# Eighteen Swaps on a Nanobody: Predict, Then Check

The target is a secreted protein, and the sequence shown may be only one domain of it.

Target sequence: MNKLLLSACALFAALAVHAPSPATAPAAADKAPAKAQAAKPAKADDRQLIQSAERAAPRQVAQGATVVAVEADGKMRTLRQGKNGFTCMPDNPATPGPDPMCMDKAAMEWAQAWMEKKPPPAGKVGFMYMLEGGTDASNTDPHAQKPTADNNWVKTGPHVMIVGAEPSFYEMYPKDAKPDTRVPYVMWPGTPYQHLMIPVR

Starting nanobody, with residues numbered sequentially along each chain: QVQLVESGGGLVQAGDSLRLSCAASGRFFGIVAMGWFRQAPGKERERVASISLSSGSTDYADSVKGRFTISRDNAKRTLYLQMNTLKPEDTAVYYCAAFSFFGTKYWGQGTQVTVSS

Here is the predicted structure of the unmutated complex.
Amino acid sequence: MNKLLLSACALFAALAVHAPSPATAPAAADKAPAKAQAAKPAKADDRQLIQSAERAAPRQVAQGATVVAVEADGKMRTLRQGKNGFTCMPDNPATPGPDPMCMDKAAMEWAQAWMEKKPPPAGKVGFMYMLEGGTDASNTDPHAQKPTADNNWVKTGPHVMIVGAEPSFYEMYPKDAKPDTRVPYVMWPGTPYQHLMIPVR
Amino acid sequence: QVQLVESGGGLVQAGDSLRLSCAASGRFFGIVAMGWFRQAPGKERERVASISLSSGSTDYADSVKGRFTISRDNAKRTLYLQMNTLKPEDTAVYYCAAFSFFGTKYWGQGTQVTVSS
């Protein structure tokens, strides 16, 4: 099961939506009015979402970052505006294990290109922090959806990624299809989406 | 990346209830919301209900508010739509959808719901 990253979902545009929360809430919506008839699901507290997002990166990076969450209508909501060029997102509780993340602008553009199966921007090196772990993936197939006998499925653990570097950068690191994930290694070697995985625990 | 398989459709009488399920598998990378859409013959596909995967917030089309409930089971990676007090105008193919952060939508194959009067 893969976990998720995002930036601006403005592309869901046009959907005029209203986004109340369903059954997942802790008592975060404990204020006020819903005491009458139970019916509506509670939303997660924005503070809890920010705390989740901040666990993705070192404290100094996380505290200066913009924090966003995506609403039910697909629109991105800024929970806190930052100034350091990183955008952080909270954990996706629909996937196993915690996976909050923080990305600089270049990493966000790289991730969008990867998800849309387009070439990543040339010459834009980006950083992505996933200090609570990431999504297990094939080391050789950027779009594999599950383990197979031949696709070198790996557990990624807590890590940092360097994305979007020139191909010659990645020649400095192991590019094996079946990598030692305890040391820095290249994921998806030889593809447009190759990137450096830097394990951090 | 994500694969979605709906089940639970069928033929029912007006006033009945039905629960749809959507089993999700594969990579959830970049998926931030899920929802149910429907398409009646000769009409455009329309949103029925959706849920944010990170905040848990939900949204419903006005035509189903109070009758339908979207929910999910994270452990089973399954999205549900509980449909109560069904009406003939609810007749449609119902699709499970997943939304990427960048606006890409992924669709299931659909499950037919037919409500006879």

Every structure and every effect on binding described here is computed by a model that judges predicted interfaces; nothing is measured.

## Trial 1: p.Phe101His and p.Tyr106Leu

The template, meaning the best design so far, is at this point the starting nanobody. Both swaps fall in CDR3, the third binding loop. Phe101 is a large aromatic residue and Tyr106 an aromatic one with a hydroxyl group. The model does not place this template confidently on the target, so neither residue has contacts that can be trusted. What happens when histidine and leucine replace them?

Predicted affinity falls, and the template stays as it is. The variant is not confidently placed either, so no contacts explain the drop. Both swaps remove a large aromatic side chain of the original loop, but the trial cannot say which one matters.

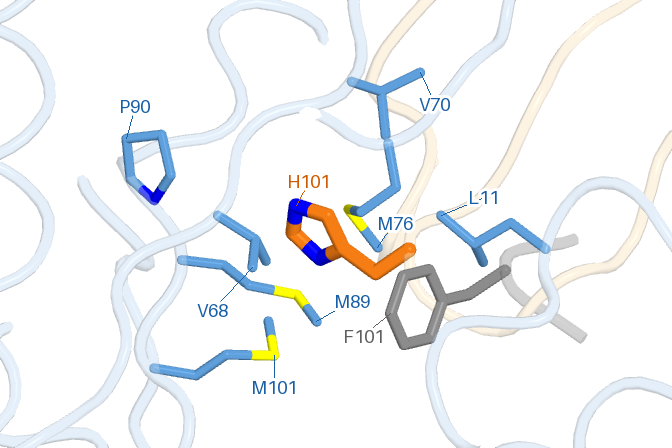
The p.Phe101His swap, with the old side chain in gray, the new one in orange and target residues including Val70, Met76 and Met89 in blue. In every panel, a dashed line is a polar contact in that particular model; the text counts only contacts that most of the models share.

## Trial 2: p.Gly30Tyr

Gly30 sits in CDR1, the first binding loop, and has no side chain beyond a hydrogen. Its surroundings in the template are still uncertain. Does a bulky aromatic residue here strengthen or weaken predicted binding?

Predicted binding is weaker, and Gly30 is kept. Tyrosine brings both size and a hydroxyl group, but without a dependable pose there is no telling what either one meets on the target.

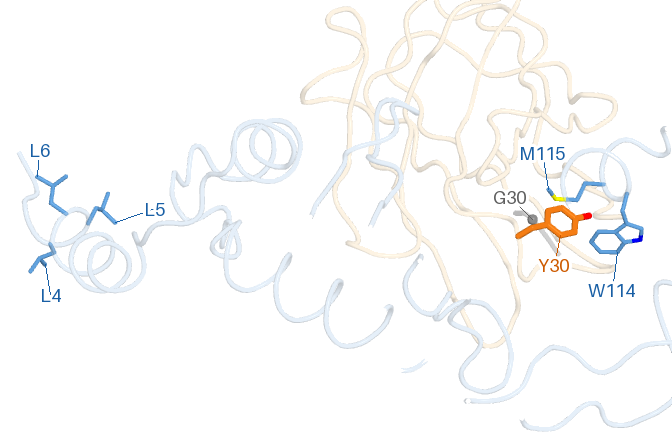
The p.Gly30Tyr swap, drawn with target residues including Leu5, Trp114 and Met115.

## Trial 3: p.Phe28Leu and p.Ile31Thr

Two CDR1 residues change together. Phe28 loses its aromatic ring but remains apolar, while Ile31 gives way to the smaller, more polar threonine. Neither original residue has a reliable contact in the template. How does the pair fare?

The pair lowers predicted affinity, so neither swap is carried forward. The variant's position on the target is also unsettled. The loss could come from either swap or from both, and the contacts offer no way to choose.

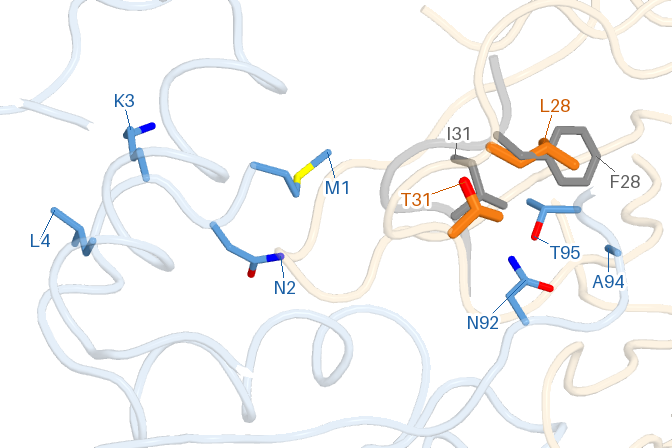
The p.Phe28Leu and p.Ile31Thr swaps, drawn with target residues including Asn92, Ala94 and Thr95.

## Trial 4: p.Phe101Leu

Position 101 in CDR3 returns, this time alone and with an apolar replacement. Leucine is smaller than phenylalanine and has no ring. The template still gives no trustworthy contacts for Phe101. Which way does the prediction move?

It hardly moves: predicted affinity stays about level, and the template keeps Phe101. Leucine preserves the apolar character of the position, which may be why little changes, though the uncertain pose leaves that untested.

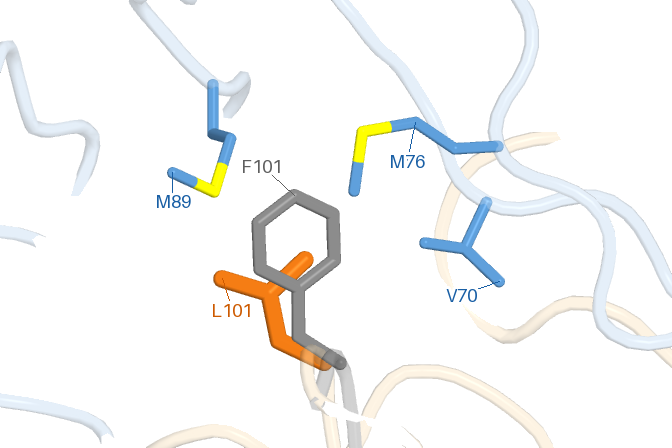
The p.Phe101Leu swap, with the old binder laid onto the new pose and target residues Val70, Met76 and Met89 shown.

## Trial 5: p.Lys105Gln

Lys105, near the end of CDR3, carries a positive charge. Glutamine is also polar but is neutral. No contact can be assigned to the lysine with any confidence. Is the charge dispensable?

Predicted affinity decreases, and Lys105 remains. Losing the charge may contribute, but no dependable contact shows what the charge would be doing.

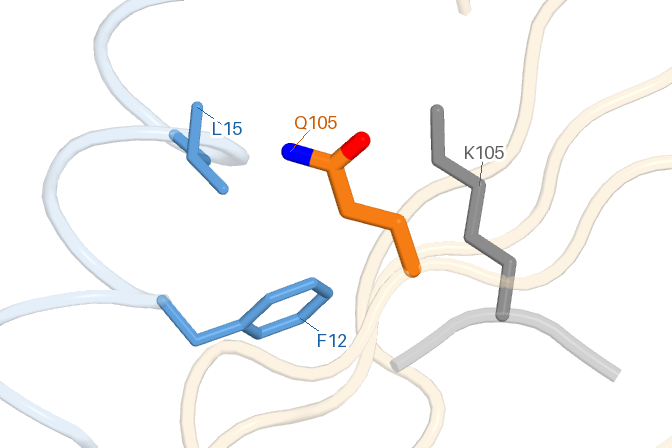
The p.Lys105Gln swap, drawn with target residues Phe12 and Leu15.

## Trial 6: p.Ser55Val

Ser55 lies in CDR2, the second binding loop. It is small and polar, and the template's uncertain placement hides whatever it touches. Valine is somewhat larger and apolar. What does the exchange do?

Predicted binding is far stronger, and p.Ser55Val enters the template. The binder now has a pose in which Val55 lies against Glu71, on a strand of the target. A likely reason is that an apolar side chain suits this spot better than serine's hydroxyl, even with an acidic residue as its neighbor.

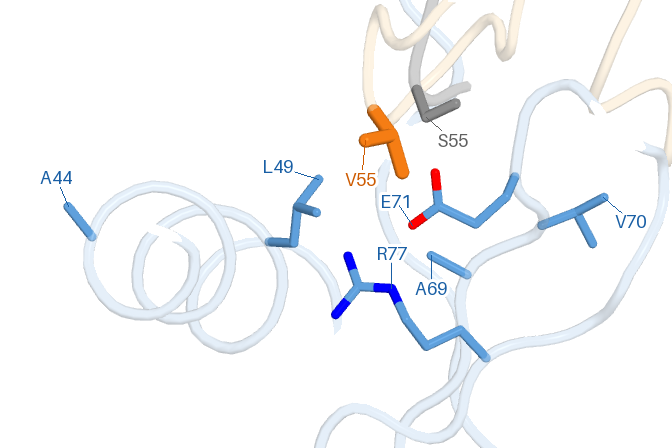
The p.Ser55Val swap, drawn with target residues including Ala44, Val70 and Glu71.

## Trial 7: p.Phe99Leu

Phe99, at the start of CDR3, makes no lasting contact with the target in the current template. Leucine is also apolar, but smaller and not aromatic. Is that a gain, a loss or neither?

Predicted affinity rises, and p.Phe99Leu joins the template. The pose shifts, and Leu99 now rests against the target's Gly74. The smaller side chain probably fits more easily beside this glycine.

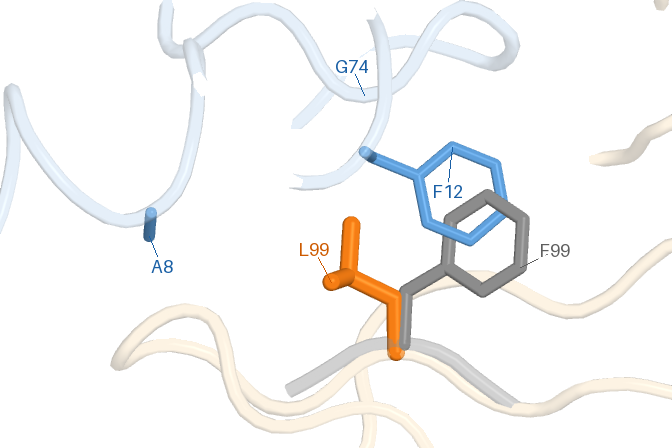
The p.Phe99Leu swap, with the old binder laid onto the new pose and target residues Ala8, Phe12 and Gly74 shown.

## Trial 8: p.Phe102Leu and p.Lys105Phe

Phe102 in CDR3 nestles among Met108, Ala111, Gln112 and Met115 on the target's helices. Lys105 has no steady contact. One swap removes an aromatic ring, and the other puts one in place of a charge. What is the net effect?

Predicted affinity drops sharply, and the template is unchanged. Leu102 keeps Ala111 and Gln112 but loses both methionines. Phe105 does find partners, Phe12 and Leu15, while the binder's Phe101 trades Val68 and Met76 for Met103. Leucine's smaller size may explain the lost methionine contacts, but the two swaps cannot be judged separately.

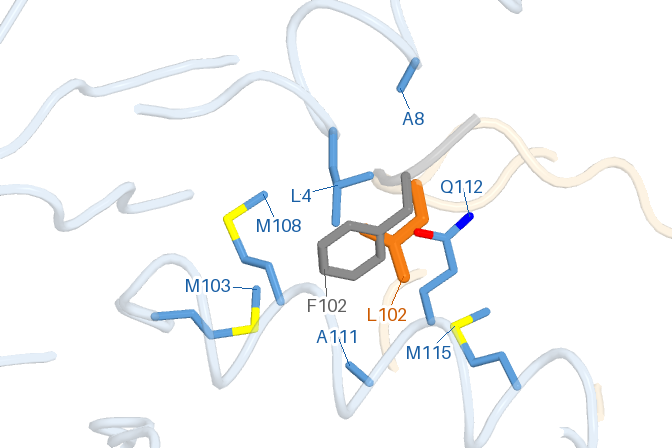
The p.Phe102Leu swap, drawn with target residues including Met108, Ala111, Gln112 and Met115.

## Trial 9: p.Ile51Tyr

Ile51 in CDR2 packs against the target's Pro41. Tyrosine is larger and aromatic, with a polar hydroxyl. Can it take over the job?

It can, without improving on it: predicted affinity is essentially unchanged, and Ile51 stays. Tyr51 still meets Pro41, although the pose shifts and the binder's Asn74 loses its contact with Ala94. Proline accepts both aliphatic and aromatic neighbors, which may account for the even result.

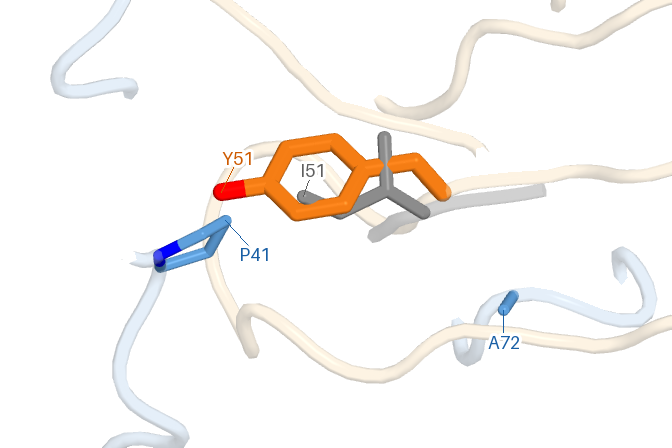
The p.Ile51Tyr swap, drawn with target residues Pro41 and Ala72.

## Trial 10: p.Leu53Phe and p.Phe101Ile

Leu53 in CDR2 touches Asn92 on a target loop. Phe101 in CDR3 reaches Val68, Met76, Met89 and Met108. The swaps add a ring at one position and remove one at the other. Where does the balance fall?

Predicted binding is stronger, and both swaps are carried forward. Phe53 keeps Asn92 and adds Ala94, while Ile101 holds on to only Met76 and Met89. The pose shifts, and Phe29 no longer packs on Met130. The larger residue at 53 plausibly helps by covering more of the loop, but the gain belongs to the pair.

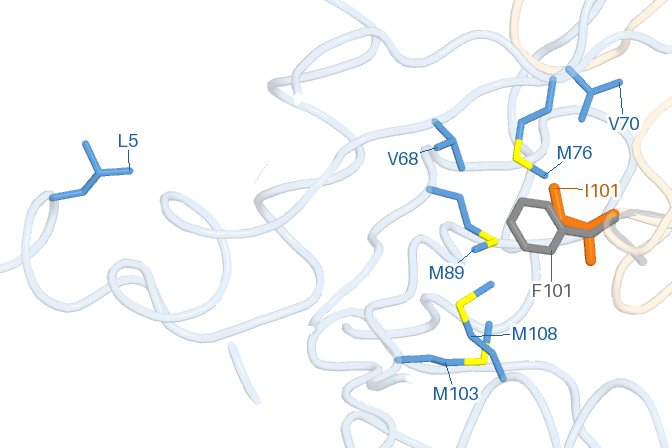
The p.Phe101Ile swap, drawn with target residues including Val68, Met76, Met89 and Met108.

## Trial 11: p.Phe53Trp and p.Thr104Asn

Phe53 now packs on Asn92 and Ala94. Thr104 in CDR3 hydrogen-bonds to Glu116, on a target helix. Tryptophan is a still larger aromatic, and asparagine is another polar residue. Does the template benefit?

Predicted affinity falls steeply, and neither swap is kept. Trp53 touches Ala94 but not Asn92, and Asn104 packs on Glu116 without the hydrogen bond. Nearby, Ile51 loses Pro41, and Ser54 loses both Pro90 and its bond to the backbone of Asp91. Asn74 gains Pro93. Tryptophan may simply be too big here, but the lost bond at 104 is an equally fair suspect.

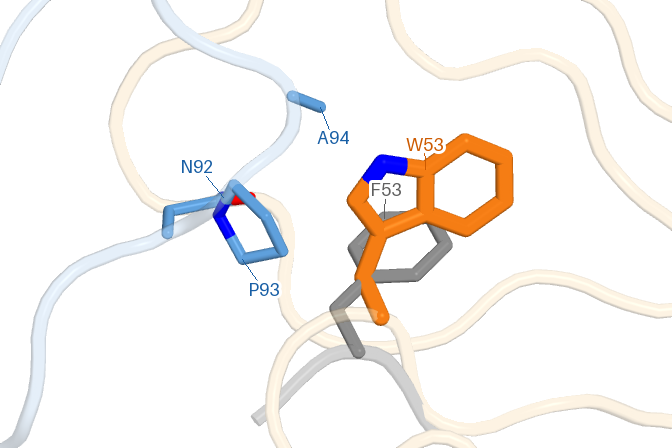
The p.Phe53Trp swap, with the old binder laid onto the new pose and target residues Asn92, Pro93 and Ala94 shown.

## Trial 12: p.Val55Ser and p.Leu99Phe

This trial reverses two earlier swaps. Val55 packs on Lys43 and Glu71 and shares a backbone-to-backbone hydrogen bond with Ala44. Leu99 packs on Gly74. How much depends on them now?

Predicted binding is far weaker, and the template keeps both residues. Ser55 retains the Ala44 bond and gains a hydrogen bond to Glu71, but its packing is gone. Phe99 still meets Gly74. Elsewhere, Ser54 loses Pro90, Asp59 loses Ala72 and Asn74 loses Ala94. The lost apolar packing at 55 is a reasonable suspect, though this pair alone cannot confirm it.

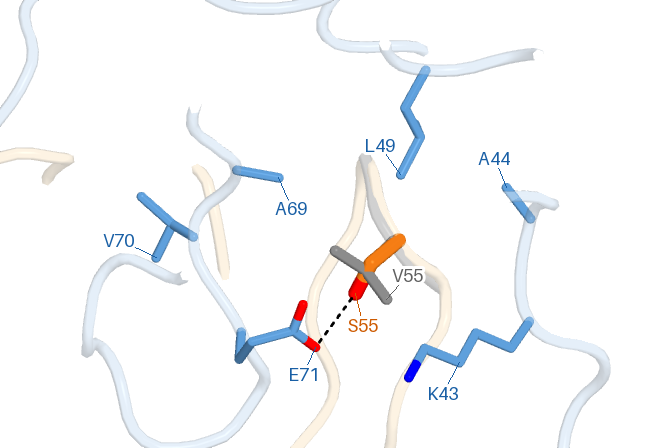
The p.Val55Ser swap, drawn with target residues including Lys43, Ala44, Val70 and Glu71.

## Trial 13: p.Val55Ser

Here the same serine goes in alone, with Leu99 left in place. Val55 starts from the same contacts: packing on Lys43 and Glu71, and the backbone bond with Ala44. Is this single change enough to matter?

It is: predicted affinity again decreases greatly, and Val55 stays. Ser55 bonds to Glu71 and keeps Ala44, yet Ile51 loses Pro41 and Ser54 loses its bond to the Asp91 backbone. The new hydrogen bond apparently does not make up for the missing apolar side chain.

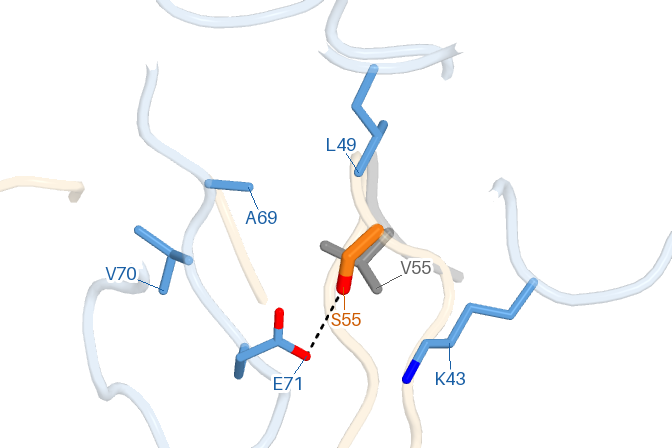
The p.Val55Ser swap made alone, drawn with target residues including Lys43, Val70 and Glu71.

## Trial 14: p.Val32Leu

Val32 in CDR1 packs on Val70, in a target strand. Leucine is equally apolar and only slightly larger. Does so modest a change register?

Predicted affinity falls by a large margin, and Val32 is retained. Leu32 still packs on Val70, but the pose shifts: Ile51 loses Pro41, Ser54 loses Pro90 and Ile101 loses Met76, while Phe53 gains Pro93. The extra bulk is the likely culprit, since polarity has not changed.

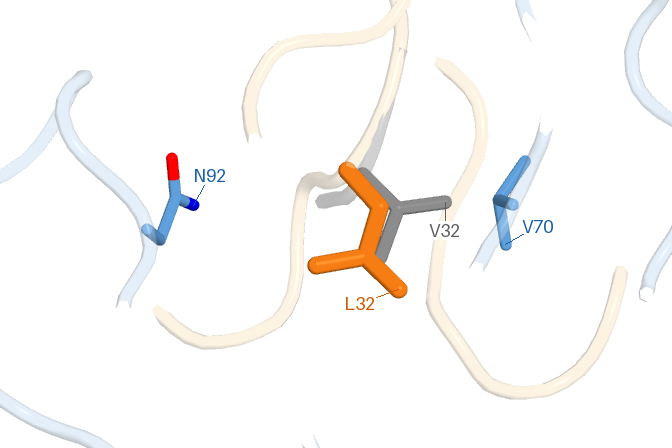
The p.Val32Leu swap, with the old binder laid onto the new pose and target residues Val70 and Asn92 shown.

## Trial 15: p.Gly56Leu

Gly56 in CDR2 only grazes Pro41, Ala42 and Lys43. Leucine offers a real apolar side chain in its place. What does it bring?

Predicted binding is weaker, and the glycine remains. Leu56 does pack on Pro93, but Gln1 loses its backbone's hydrogen bond to Gln145, Ile51 loses Pro41 and Ser54 loses the Asp91 backbone. The added size probably costs more in neighboring contacts than it earns.

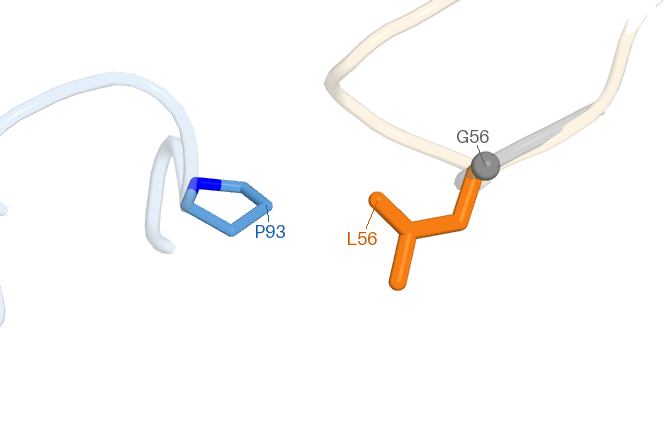
The p.Gly56Leu swap, with the old binder laid onto the new pose and target residue Pro93 shown.

## Trial 16: p.Ile31Leu and p.Thr58Leu

Ile31 in CDR1 uses its backbone to hydrogen-bond to Asn92. Thr58 in CDR2 makes only slight contact with Ala72. Both become leucine. Is there a difference?

None to speak of: predicted affinity holds steady, and the template is not changed. Both positions keep the contacts they had, although Leu99 loses Gly74 as the pose shifts. At 31 the bond comes from the backbone, so swapping one apolar side chain for another of similar size may matter little.

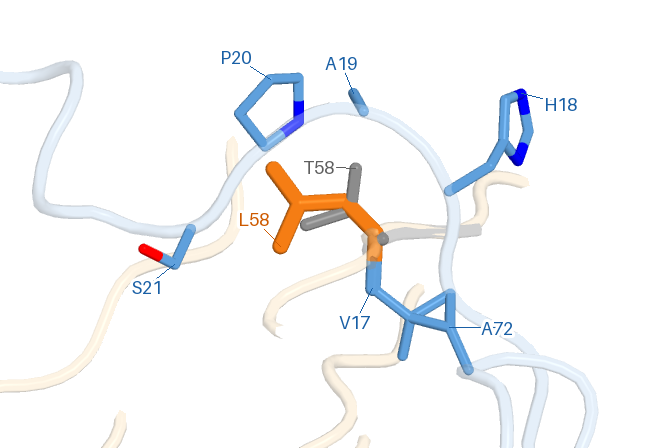
The p.Thr58Leu swap, with the old binder laid onto the new pose and target residues including Val17, Pro20 and Ala72 shown.

## Trial 17: p.Phe28Leu and p.Val32Ala

Phe28 packs on Ala94 and Thr95, and Val32 on Val70. Both CDR1 residues become smaller while staying apolar. What follows?

Predicted affinity increases, and both swaps enter the template. Leu28 keeps Ala94, loses Thr95 and gains a hydrogen bond from its backbone to Asn92. Ala32 still packs on Val70. Arg27 now bonds through its side chain to the backbone of Thr135, and through its own backbone to Gln145, which it also packs against. In exchange, Gln1 loses Gln145, Arg27 loses Trp114 and Phe29 loses Met115. Smaller side chains may let CDR1 settle better, but the credit is shared.

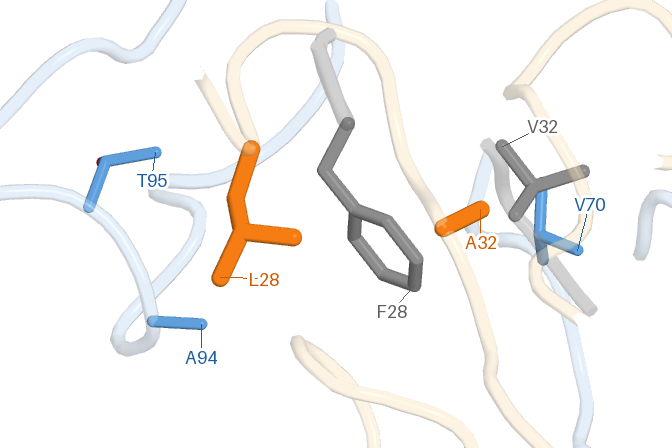
The p.Phe28Leu and p.Val32Ala swaps, drawn with target residues Val70, Ala94 and Thr95.

## Trial 18: p.Phe53Ala and p.Lys105Tyr

Phe53 packs on Asn92 and Ala94, while Lys105 still has no steady partner. Alanine removes nearly all of the side chain at 53, and tyrosine replaces a charge with an aromatic ring at 105. How does the template respond?

Predicted binding is much weaker, and neither swap is adopted. The model no longer places the binder confidently, so the new residues have no contacts to report. Losing the large apolar side chain at 53 is a plausible cause, but the change at 105 may share the blame.

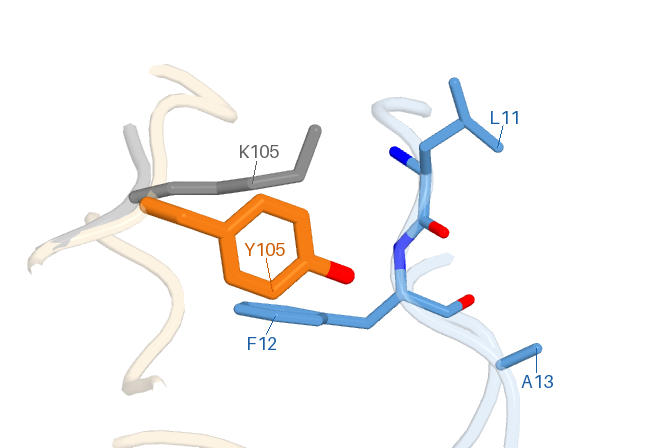
The p.Lys105Tyr swap, with the variant laid onto the earlier design's pose and target residues Leu11, Phe12 and Ala13 shown.

## The best design overall

The best design is the template from trial 17, with predicted binding far stronger than that of the starting nanobody. It carries p.Phe28Leu, p.Val32Ala, p.Leu53Phe, p.Ser55Val, p.Phe99Leu and p.Phe101Ile.

Best design: QVQLVESGGGLVQAGDSLRLSCAASGRLFGIAAMGWFRQAPGKERERVASISFSVGSTDYADSVKGRFTISRDNAKRTLYLQMNTLKPEDTAVYYCAALSIFGTKYWGQGTQVTVSS

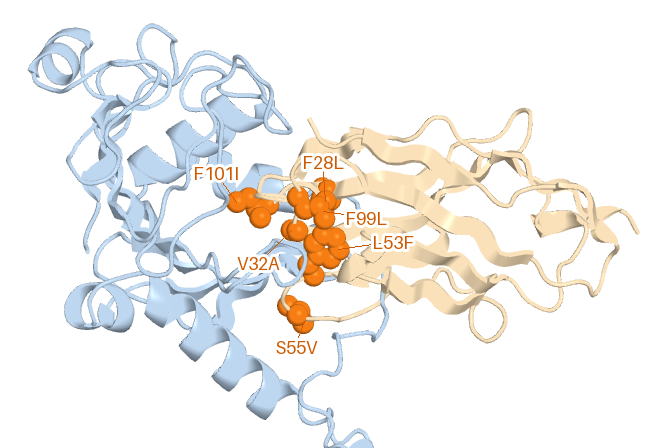
The whole final complex, with the target in pale blue, the binder in pale orange and the side chains that differ from the start as orange spheres.

## What this target wants from a binder

The predictions favor a compact, apolar side chain at binder position 55, beside the target's Glu71. This is the best-supported lesson: valine brings a large gain, and returning to serine alone brings a large loss, despite a new hydrogen bond.

Position 32, against Val70, calls for a small apolar residue. Leucine alone is strongly unfavorable, while alanine does well, though only in company with p.Phe28Leu. Position 99 favors leucine over phenylalanine beside Gly74, and position 56 is better left as glycine.

At position 53, phenylalanine suits the loop around Asn92 and Ala94. Alanine and tryptophan both appear in much weaker variants, but always with a second swap. In CDR3, isoleucine at 101 packs on Met89, and phenylalanine at 102 fills the patch of Met108, Ala111, Gln112 and Met115. The evidence for each comes from paired swaps.

Polar contacts complete the interface. The side chains of Ser54, Thr104 and Tyr106 bond to the Asp91 backbone, Glu116 and the Met115 backbone, respectively, and are sensible to keep. Lys105 shows no steady contact, yet no replacement tried there accompanies a gain, and glutamine alone lowers the prediction.

What to avoid, then, is extra bulk at 32 and 56, and giving up apolar packing at 55 for a hydrogen bond.